The target is bacterial DNA polymerase III subunit epsilon, or possibly just one domain of it. The site is a largely helical surface, mixing hydrophobic and charged side chains, together with the loop at the start of the chain.

Target sequence: MNSEILKEIITTPMPYGKYKGTMIADLPSYYLEWFSTQGFPKGKLGMLLATTFEIKTNGLQEIIDKLKEYVSQES

The binder is a nanobody (VHH) that starts as: QVQLVESGGGPVEAGGSLRLSCAASGRTDGIQFQAWFRQAPGKEREFLSVLIFGRLRTSIADSVKGRFTMSRDPAKITVYLQMNGLKPEDTAVYYCAAAVFGFGTDEEFIIQGVDWGQGTQVTVSS

Backbone model:
Amino acid sequence: MNSEILKEIITTPMPYGKYKGTMIADLPSYYLEWFSTQGFPKGKLGMLLATTFEIKTNGLQEIIDKLKEYVSQES
Amino acid sequence: QVQLVESGGGPVEAGGSLRLSCAASGRTDGIQFQAWFRQAPGKEREFLSVLIFGRLRTSIADSVKGRFTMSRDPAKITVYLQMNGLKPEDTAVYYCAAAVFGFGTDEEFIIQGVDWGQGTQVTVSS
């Protein structure tokens, strides 16, 4: 749950909706904001969406960008 | 909630060095990363470095690569920013941030939020 959640937001595709197939970390802020007003889904997907929303609303996009570099280099 | 206290700022002459500290206290067992940012008057906040917990990986922004390094104290929840070759354009308030886990509804883990320190002033004279 800890450090793996940050890896999971950049490696997990959105399973449905307008952005199906887009990695959750790449979802636009307005789409995540829509979930925040409607309620995030329960379970893992909701956790990933909410984590991504918190990172983006705190202006920390560069941390996501650095995580992507780490994941691509380790694989 | 995590309390972050930055220290080590102050006046310094161009070409000098400073080491900033960010000590975390409170509910630190859920921290996912700690990061350094800075903000000069009239400018947007600028990312400097991040330490990703778990694998203990660090990254440095290109604008300060070669001059700034980030490290941690393995015995404490404390990260450092070593700043060498300081220039007047490095004058800013330097902020530490930490992202922490919390429980959401129905005991699901989420990042509870990002906590920021109050900042430490670095002033580089020419």

All structures and binding outcomes here are computed predictions, and none comes from an experiment. Residues are numbered sequentially along each chain, not by an antibody scheme. Every change is made in the binder, on the running best. At first that is the starting design, which has no reliably predicted pose.

The first variant has valine in place of Ile52 and proline in place of Ser59 in CDR2, with leucine in place of Phe109 and lysine in place of Gly113 in CDR3. Predicted binding is reduced, and the starting design stays. Neither design docks convincingly, so contacts cannot explain the difference.

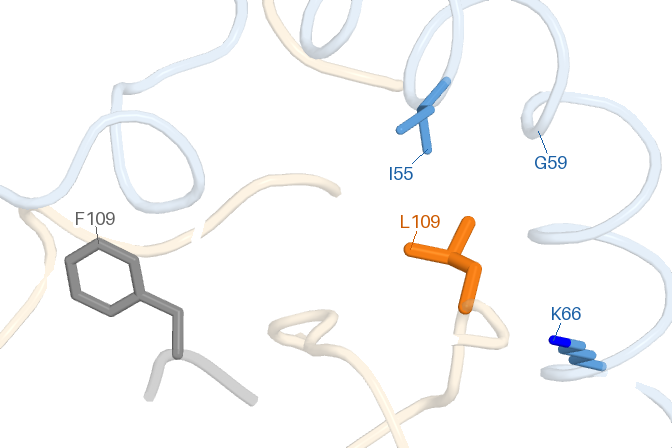
Leucine (orange) in place of Phe109 (gray), with target Ile55, Gly59 and Lys66 (blue) and the old binder laid onto the new pose. Dashes in these pictures mark polar contacts in a single prediction; some don't hold up in repeat predictions, and the text doesn't count them.

The next change is tryptophan in place of Ile52, a CDR2 residue with no assignable contacts. It is predicted to be beneficial and is carried forward. A defined pose appears, with Trp52 against target Leu6, Ile63, Lys66, Leu67 and Tyr70. The broad indole probably spans this mostly nonpolar patch as a smaller branched side chain cannot.

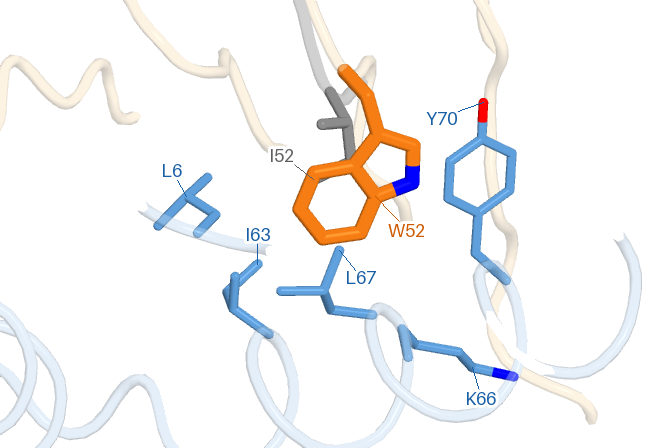
Tryptophan in place of Ile52, with target Leu6, Ile63, Lys66, Leu67 and Tyr70.

Aspartate in place of Arg55 alters a CDR2 residue that rests on target Tyr70 and forms a salt bridge with target Glu74. Computed binding goes up, and the aspartate is kept. Asp55 still lies against the tyrosine and now hydrogen bonds to it, while binder Ser59 loses its packing on target Lys66. The new bond may outweigh both the lost salt bridge and the like charge now beside the glutamate.

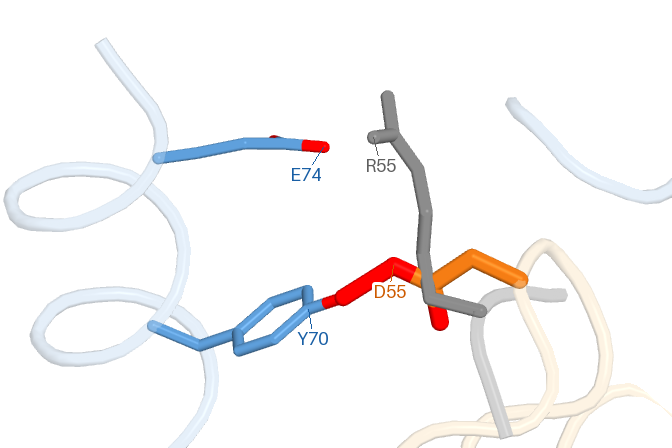
Aspartate in place of Arg55, with target Tyr70 and Glu74.

One variant combines serine in place of Asp55, lysine in place of Arg57, threonine in place of Val100 and serine in place of Gly102. The first two positions, in CDR2, contact target Tyr70; in CDR3, Val100 has no stable partner and Gly102 grazes target Met47. The set underperforms in silico and is dropped. Ser55 keeps the hydrogen bond to the tyrosine but not the packing, Lys57 stays on the ring, and neither CDR3 replacement holds a contact. Thinner cover of the ring could contribute, although binder Ser59 regains target Lys66.

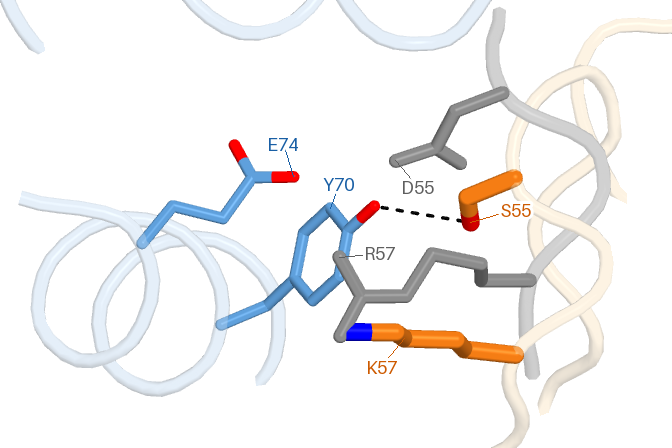
Serine in place of Asp55 and lysine in place of Arg57, with target Tyr70 and Glu74.

Next come threonine in place of Phe33, glutamate in place of Asp55, methionine in place of Phe103 and tyrosine in place of Ile111. Phe33, in CDR1, sits against target Leu6, Leu60 and Ile63, and Asp55 bonds to target Tyr70; in CDR3, Phe103 is unengaged and Ile111 meets target Ala50. The combination is computed to be strongly unfavorable, and the pose becomes uncertain. Taking an aromatic ring off a hydrophobic patch is a plausible cause, but the changes cannot be separated.

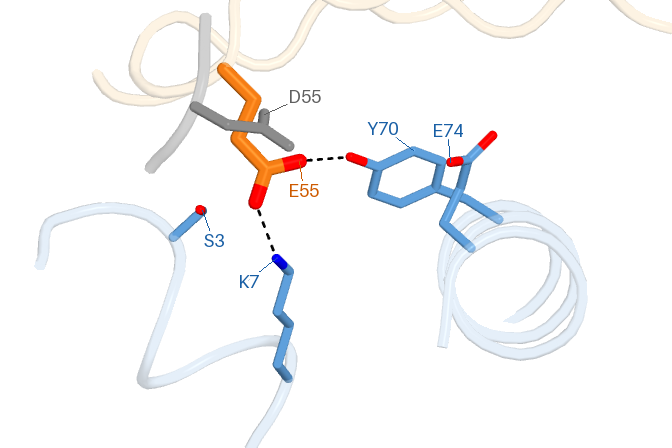
Glutamate in place of Asp55, with target Ser3, Lys7, Tyr70 and Glu74.

Another variant has isoleucine in place of Phe33, on that same patch, with aspartate in place of Ser59 and arginine in place of Gly102. Ser59 only brushes target Lys66 and Tyr70, as Gly102 does target Met47. Predicted binding is greatly reduced, and no dependable pose remains. Both variants lacking Phe33 lose the pose, which suggests that the ring matters, though neither isolates it.

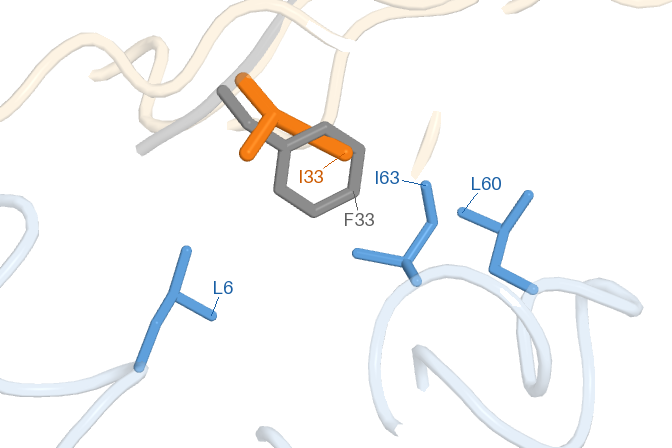
Isoleucine in place of Phe33, with target Leu6, Leu60 and Ile63.

Within CDR3, glutamine in place of Phe103 accompanies phenylalanine in place of Gly113 and alanine in place of Val114. Phe103 has no lasting contact, Gly113 skims target Glu54, and Val114 lies on target Asn58 and Leu60. Computed binding goes down sharply. The binder can no longer be placed reliably, perhaps because a ring crowds the glycine's position or because alanine covers too little of the target leucine.

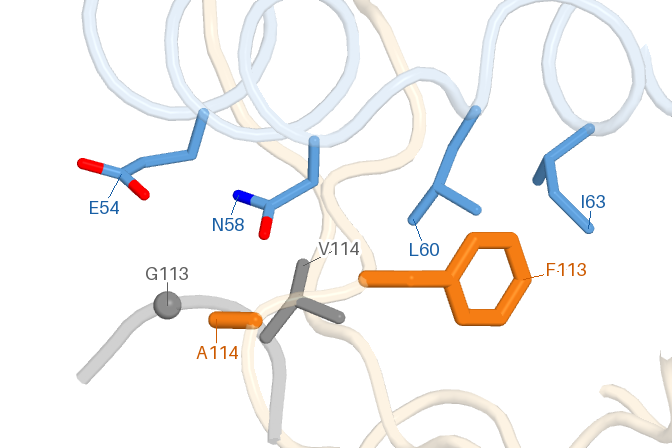
Alanine in place of Val114 and phenylalanine in place of Gly113, laid onto the earlier pose, with target Glu54, Asn58, Leu60 and Ile63.

Glutamine in place of Glu107 removes a CDR3 charge that just reaches target Lys42. The change is predicted to be neutral and is not kept. Gln107 has no stable partner, and binder Trp52 loses its contact with target Leu6. So marginal a charge pairing probably contributes little.

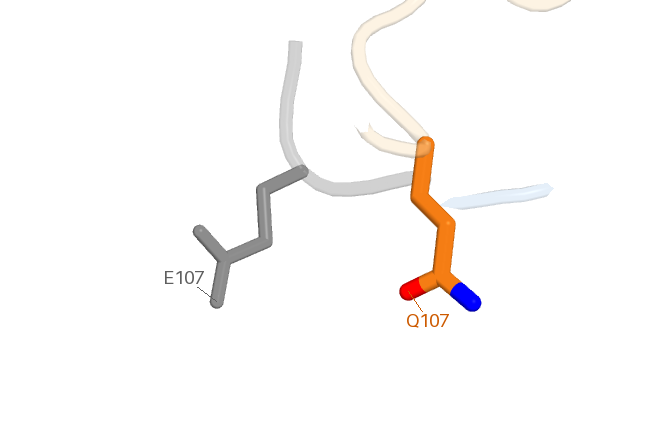
Glutamine in place of Glu107, with the old binder laid onto the new pose and no target residue near enough to draw.

Leucine in place of Val50 enlarges a CDR2 side chain that sits against target Ile63. This variant underperforms badly in silico and has no trustworthy pose. Since both residues are hydrophobic, the likely problem is fit, with too little room for the longer, differently branched leucine.

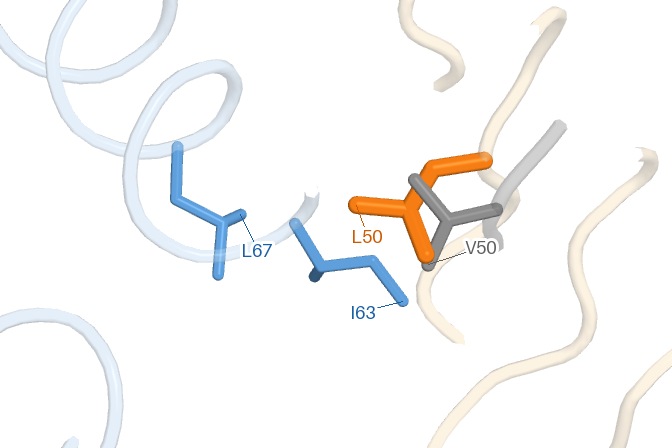
Leucine in place of Val50, with target Ile63 and Leu67.

With leucine in place of Phe103, a CDR3 residue that holds no contact in the running best, predicted binding is essentially unchanged, and phenylalanine stays. Leu103 reaches target Met1, but touching a possibly mobile chain end seems to add little.

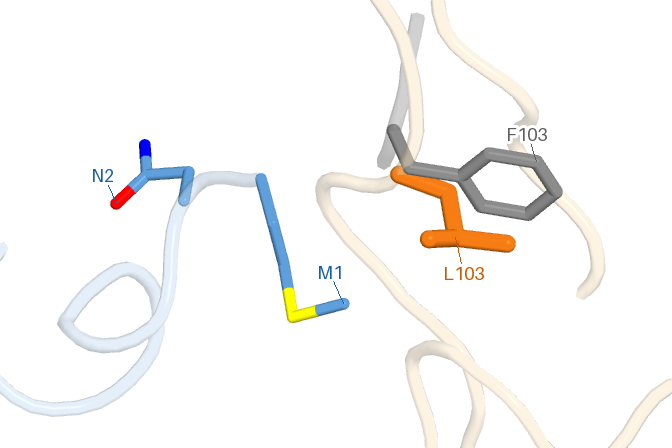
Leucine in place of Phe103, with target Met1 and Asn2.

Serine in place of Gly54 in CDR2 comes with threonine in place of Gly102, threonine in place of Phe109 and leucine in place of Ile110 in CDR3. The glycines lightly touch target Ser3 and Met47 respectively, Phe109 lies on target Gly46 and Met47, and Ile110 is unengaged. The set is computed to be strongly favorable and becomes the running best. Ser54 and Thr109 hold no contact, Thr102 grazes target Met1, and Leu110 meets target Glu54. Binder Phe103 now settles on target Met47 and Ala50, and binder Glu107 on that methionine too. CDR3 appears to repack, though no single change can take the credit.

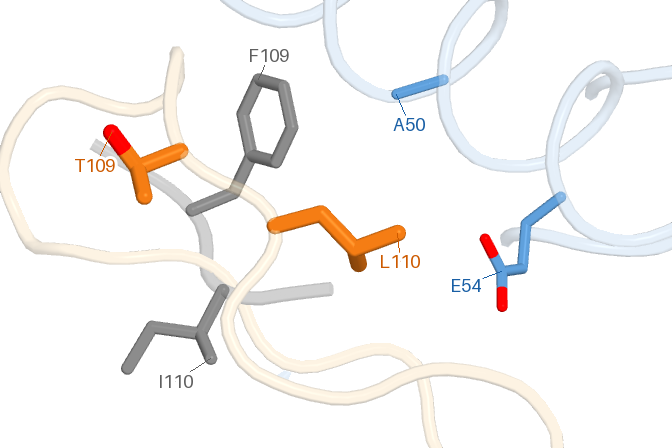
Threonine in place of Phe109 and leucine in place of Ile110, with target Ala50 and Glu54 and the old binder laid onto the new pose.

Proline in place of Gln112, a CDR3 residue without a stable target partner, is predicted to be strongly deleterious. Pro112 presses on target Glu54, Ile55 and Leu60, and the pose shifts. Binder Gln32 gains hydrogen bonds to the backbone of target Asn2 and Ile5, but binder Phe33 and Phe37 leave target Leu60, and binder Phe47 leaves target Glu62. The new contacts apparently do not repay the displaced aromatic packing.

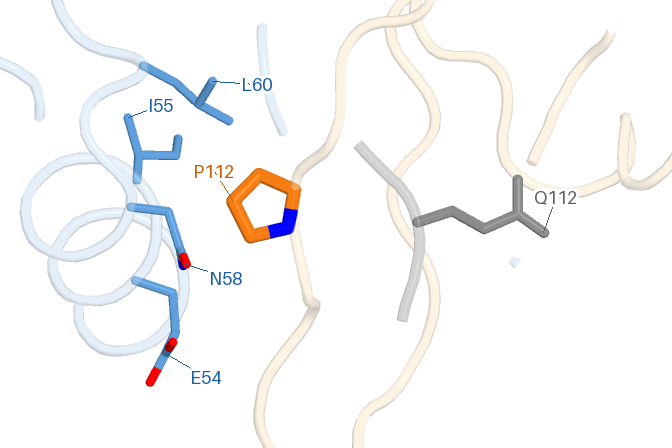
Proline in place of Gln112, with target Glu54, Ile55, Asn58 and Leu60 and the old binder laid onto the new pose.

Tyrosine in place of Phe101 adds a hydroxyl to a CDR3 ring lodged among target Ile5, Leu6, Thr51, Glu54 and Ile55. Computed binding goes down steeply. Tyr101 retains only target Ile5, and binder Phe103, Glu107 and Glu108 lose target Ala50, Met47 and Lys42 respectively. A hydroxyl is costly to bury without a partner, so it probably unseats the ring and disturbs the loop.

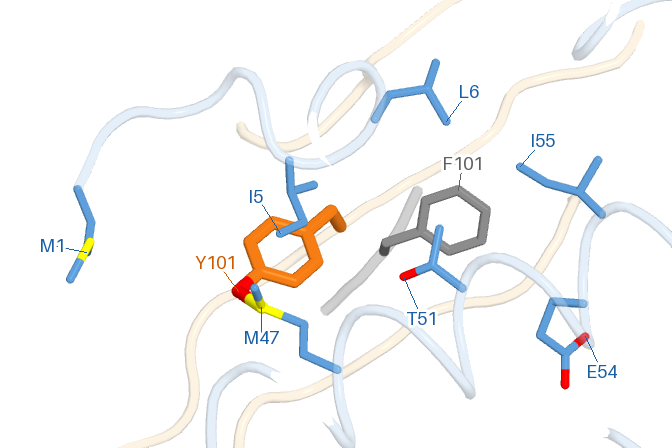
Tyrosine in place of Phe101, with target residues including Ile5, Leu6, Thr51, Glu54 and Ile55.

Methionine in place of Gln34 alters a CDR1 position with no lasting target contact. Predicted binding is about unchanged, and glutamine is retained. Met34 does not engage the target either, which likely explains the indifference.

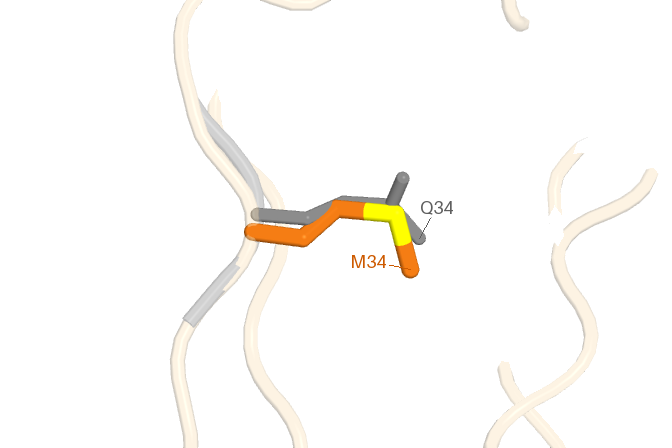
Methionine in place of Gln34, with no target residue near enough to draw.

Alanine in place of Phe103 removes a CDR3 ring that now covers target Ile5, Met47 and Ala50. The change is computed to be strongly unfavorable. Ala103 holds none of these contacts, binder Glu107 loses target Met47, and target Glu54 loses both packing from binder Leu110 and a hydrogen bond from the Val114 backbone. A new backbone bond from binder Ile60 to target Lys66 does not compensate. Leucine is tolerated here before the loop repacks, so either hydrophobic bulk suffices or the position matters only once engaged.

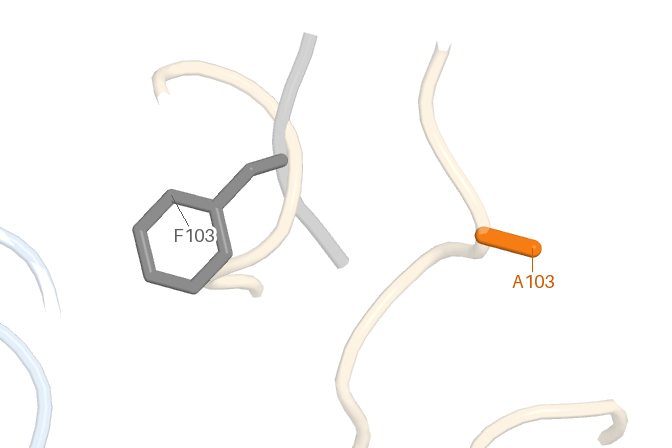
Alanine in place of Phe103, with the old binder laid onto the new pose and no target residue near enough to draw.

Alanine in place of Glu107 shortens a CDR3 side chain that leans on target Met47. It is predicted to be neutral and is not adopted. Ala107 keeps that contact and adds target Gly43. As with glutamine earlier, the charge seems dispensable.

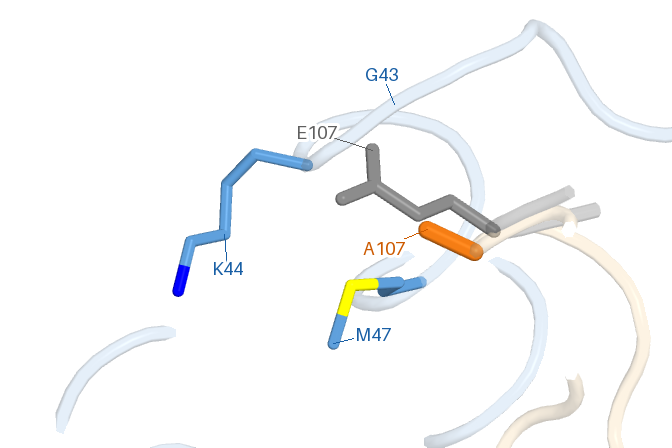
Alanine in place of Glu107, with target Gly43, Lys44 and Met47.

Tryptophan in place of Phe53 and glycine in place of Leu56, both unengaged CDR2 positions, join tyrosine in place of Phe101, whose ring lies among target Ile5, Leu6, Thr51, Glu54 and Ile55. The variant underperforms markedly in silico. The new CDR2 residues stay off the target, Tyr101 keeps only target Ile5 and Thr51, and binder Phe103, Glu107 and Leu110 lose packing. This resembles the tyrosine alone, which could account for the loss.

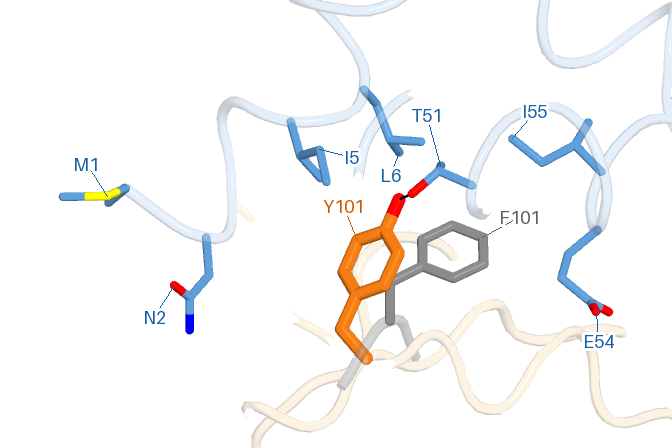
Tyrosine in place of Phe101, with target Met1, Asn2, Ile5, Leu6, Thr51, Glu54 and Ile55.

Alanine in place of Gly30 adds a methyl group where CDR1 skims target Met1. Predicted binding is much reduced. Ala30 has no stable contact, and the backbone of binder Val114 loses its hydrogen bond to target Glu54. The contacts hardly explain so large an effect; the loop may need a conformation that glycine adopts more easily.

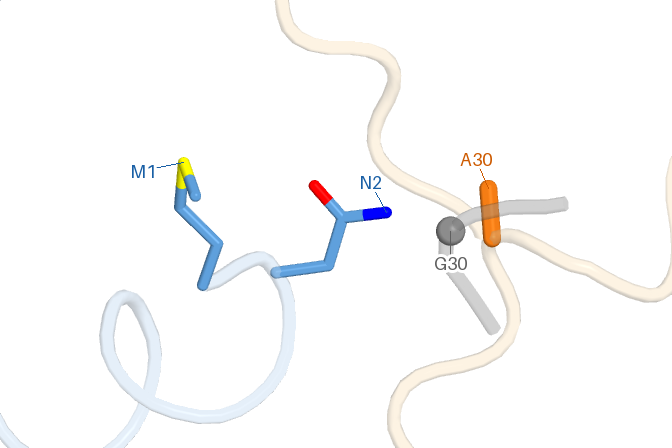
Alanine in place of Gly30, with target Met1 and Asn2.

A CDR3 variant brings together leucine in place of Ala99, aspartate in place of Glu108 and proline in place of Gln112. Of the old residues only Glu108 holds a contact, with target Lys42. Predicted binding is improved, and all three changes are kept. Leu99 reaches target Leu6, Asp108 brushes target Met47, and Pro112 lies on target Ala50, Thr51 and Glu54. Binder Phe103 and Leu110 gain target Met1, and the binder's Ile60 backbone bonds to target Lys66. In exchange, binder Gln32 gives up target Leu6, and binder Phe101 gives up target Glu54 and Ile55. Proline alone is predicted to be strongly deleterious, so its companions may seat it further along the helix, clear of target Leu60, or may simply outweigh its cost.

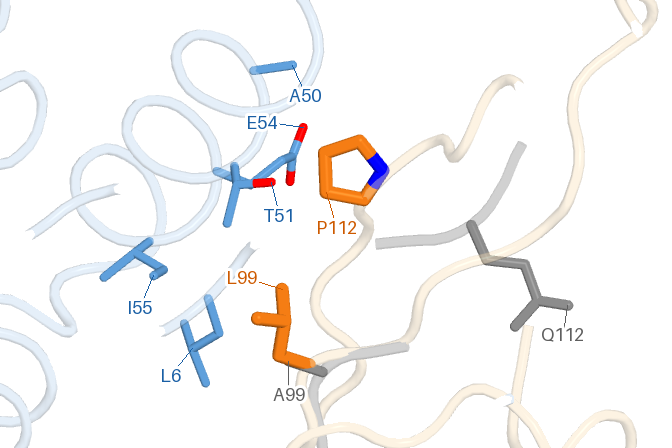
Proline in place of Gln112 and leucine in place of Ala99, with target Leu6, Ala50, Thr51, Glu54 and Ile55 and the old binder laid onto the new pose.

This variant is the best overall, far outperforming the starting design in silico, and its interface is confidently predicted. It carries Trp52, Ser54, Asp55, Leu99, Thr102, Asp108, Thr109, Leu110 and Pro112.

Final sequence: QVQLVESGGGPVEAGGSLRLSCAASGRTDGIQFQAWFRQAPGKEREFLSVLWFSDLRTSIADSVKGRFTMSRDPAKITVYLQMNGLKPEDTAVYYCAALVFTFGTDEDTLIPGVDWGQGTQVTVSS

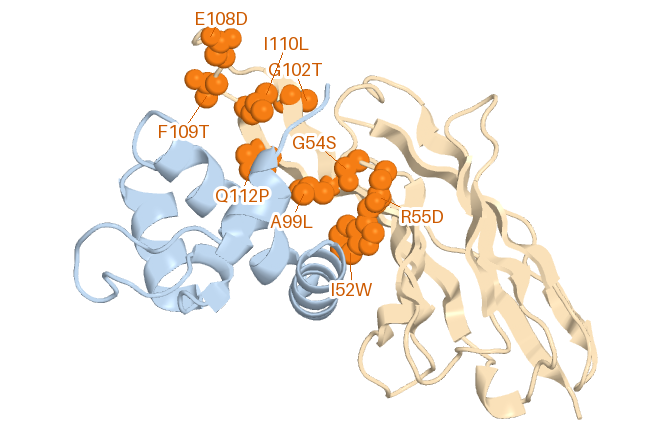
The whole final complex, with the target pale blue, the binder pale orange and side chains that differ from the start as orange spheres.

The predictions favor a binder that covers target Leu6, Leu60, Ile63 and Leu67 with closely fitted hydrophobic side chains. On the binder, that means a large aromatic at 52, a compact valine at 50 and probably phenylalanine at 33, supported by Leu99, Val114 and framework Phe37, Phe47 and Trp116. At the edge, target Tyr70 suits partners that both pack and hydrogen bond, as binder Asp55 does, even at the price of a salt bridge. In CDR3, the predictions favor phenylalanine at 101, against target Ile5 and Thr51, and hydrophobic bulk at 103, while binder positions 34 and 107 tolerate the replacements tried.

The binder changes to avoid, by the same predictions, are leucine at 50, a hydroxyl on the ring at 101, truncation of an engaged Phe103 and alanine at 30. Proline at 112 is favored only in the company of Leu99 and Asp108, so a CDR3 change is best judged with the rest of its loop, and by whether the central aromatic packing survives it.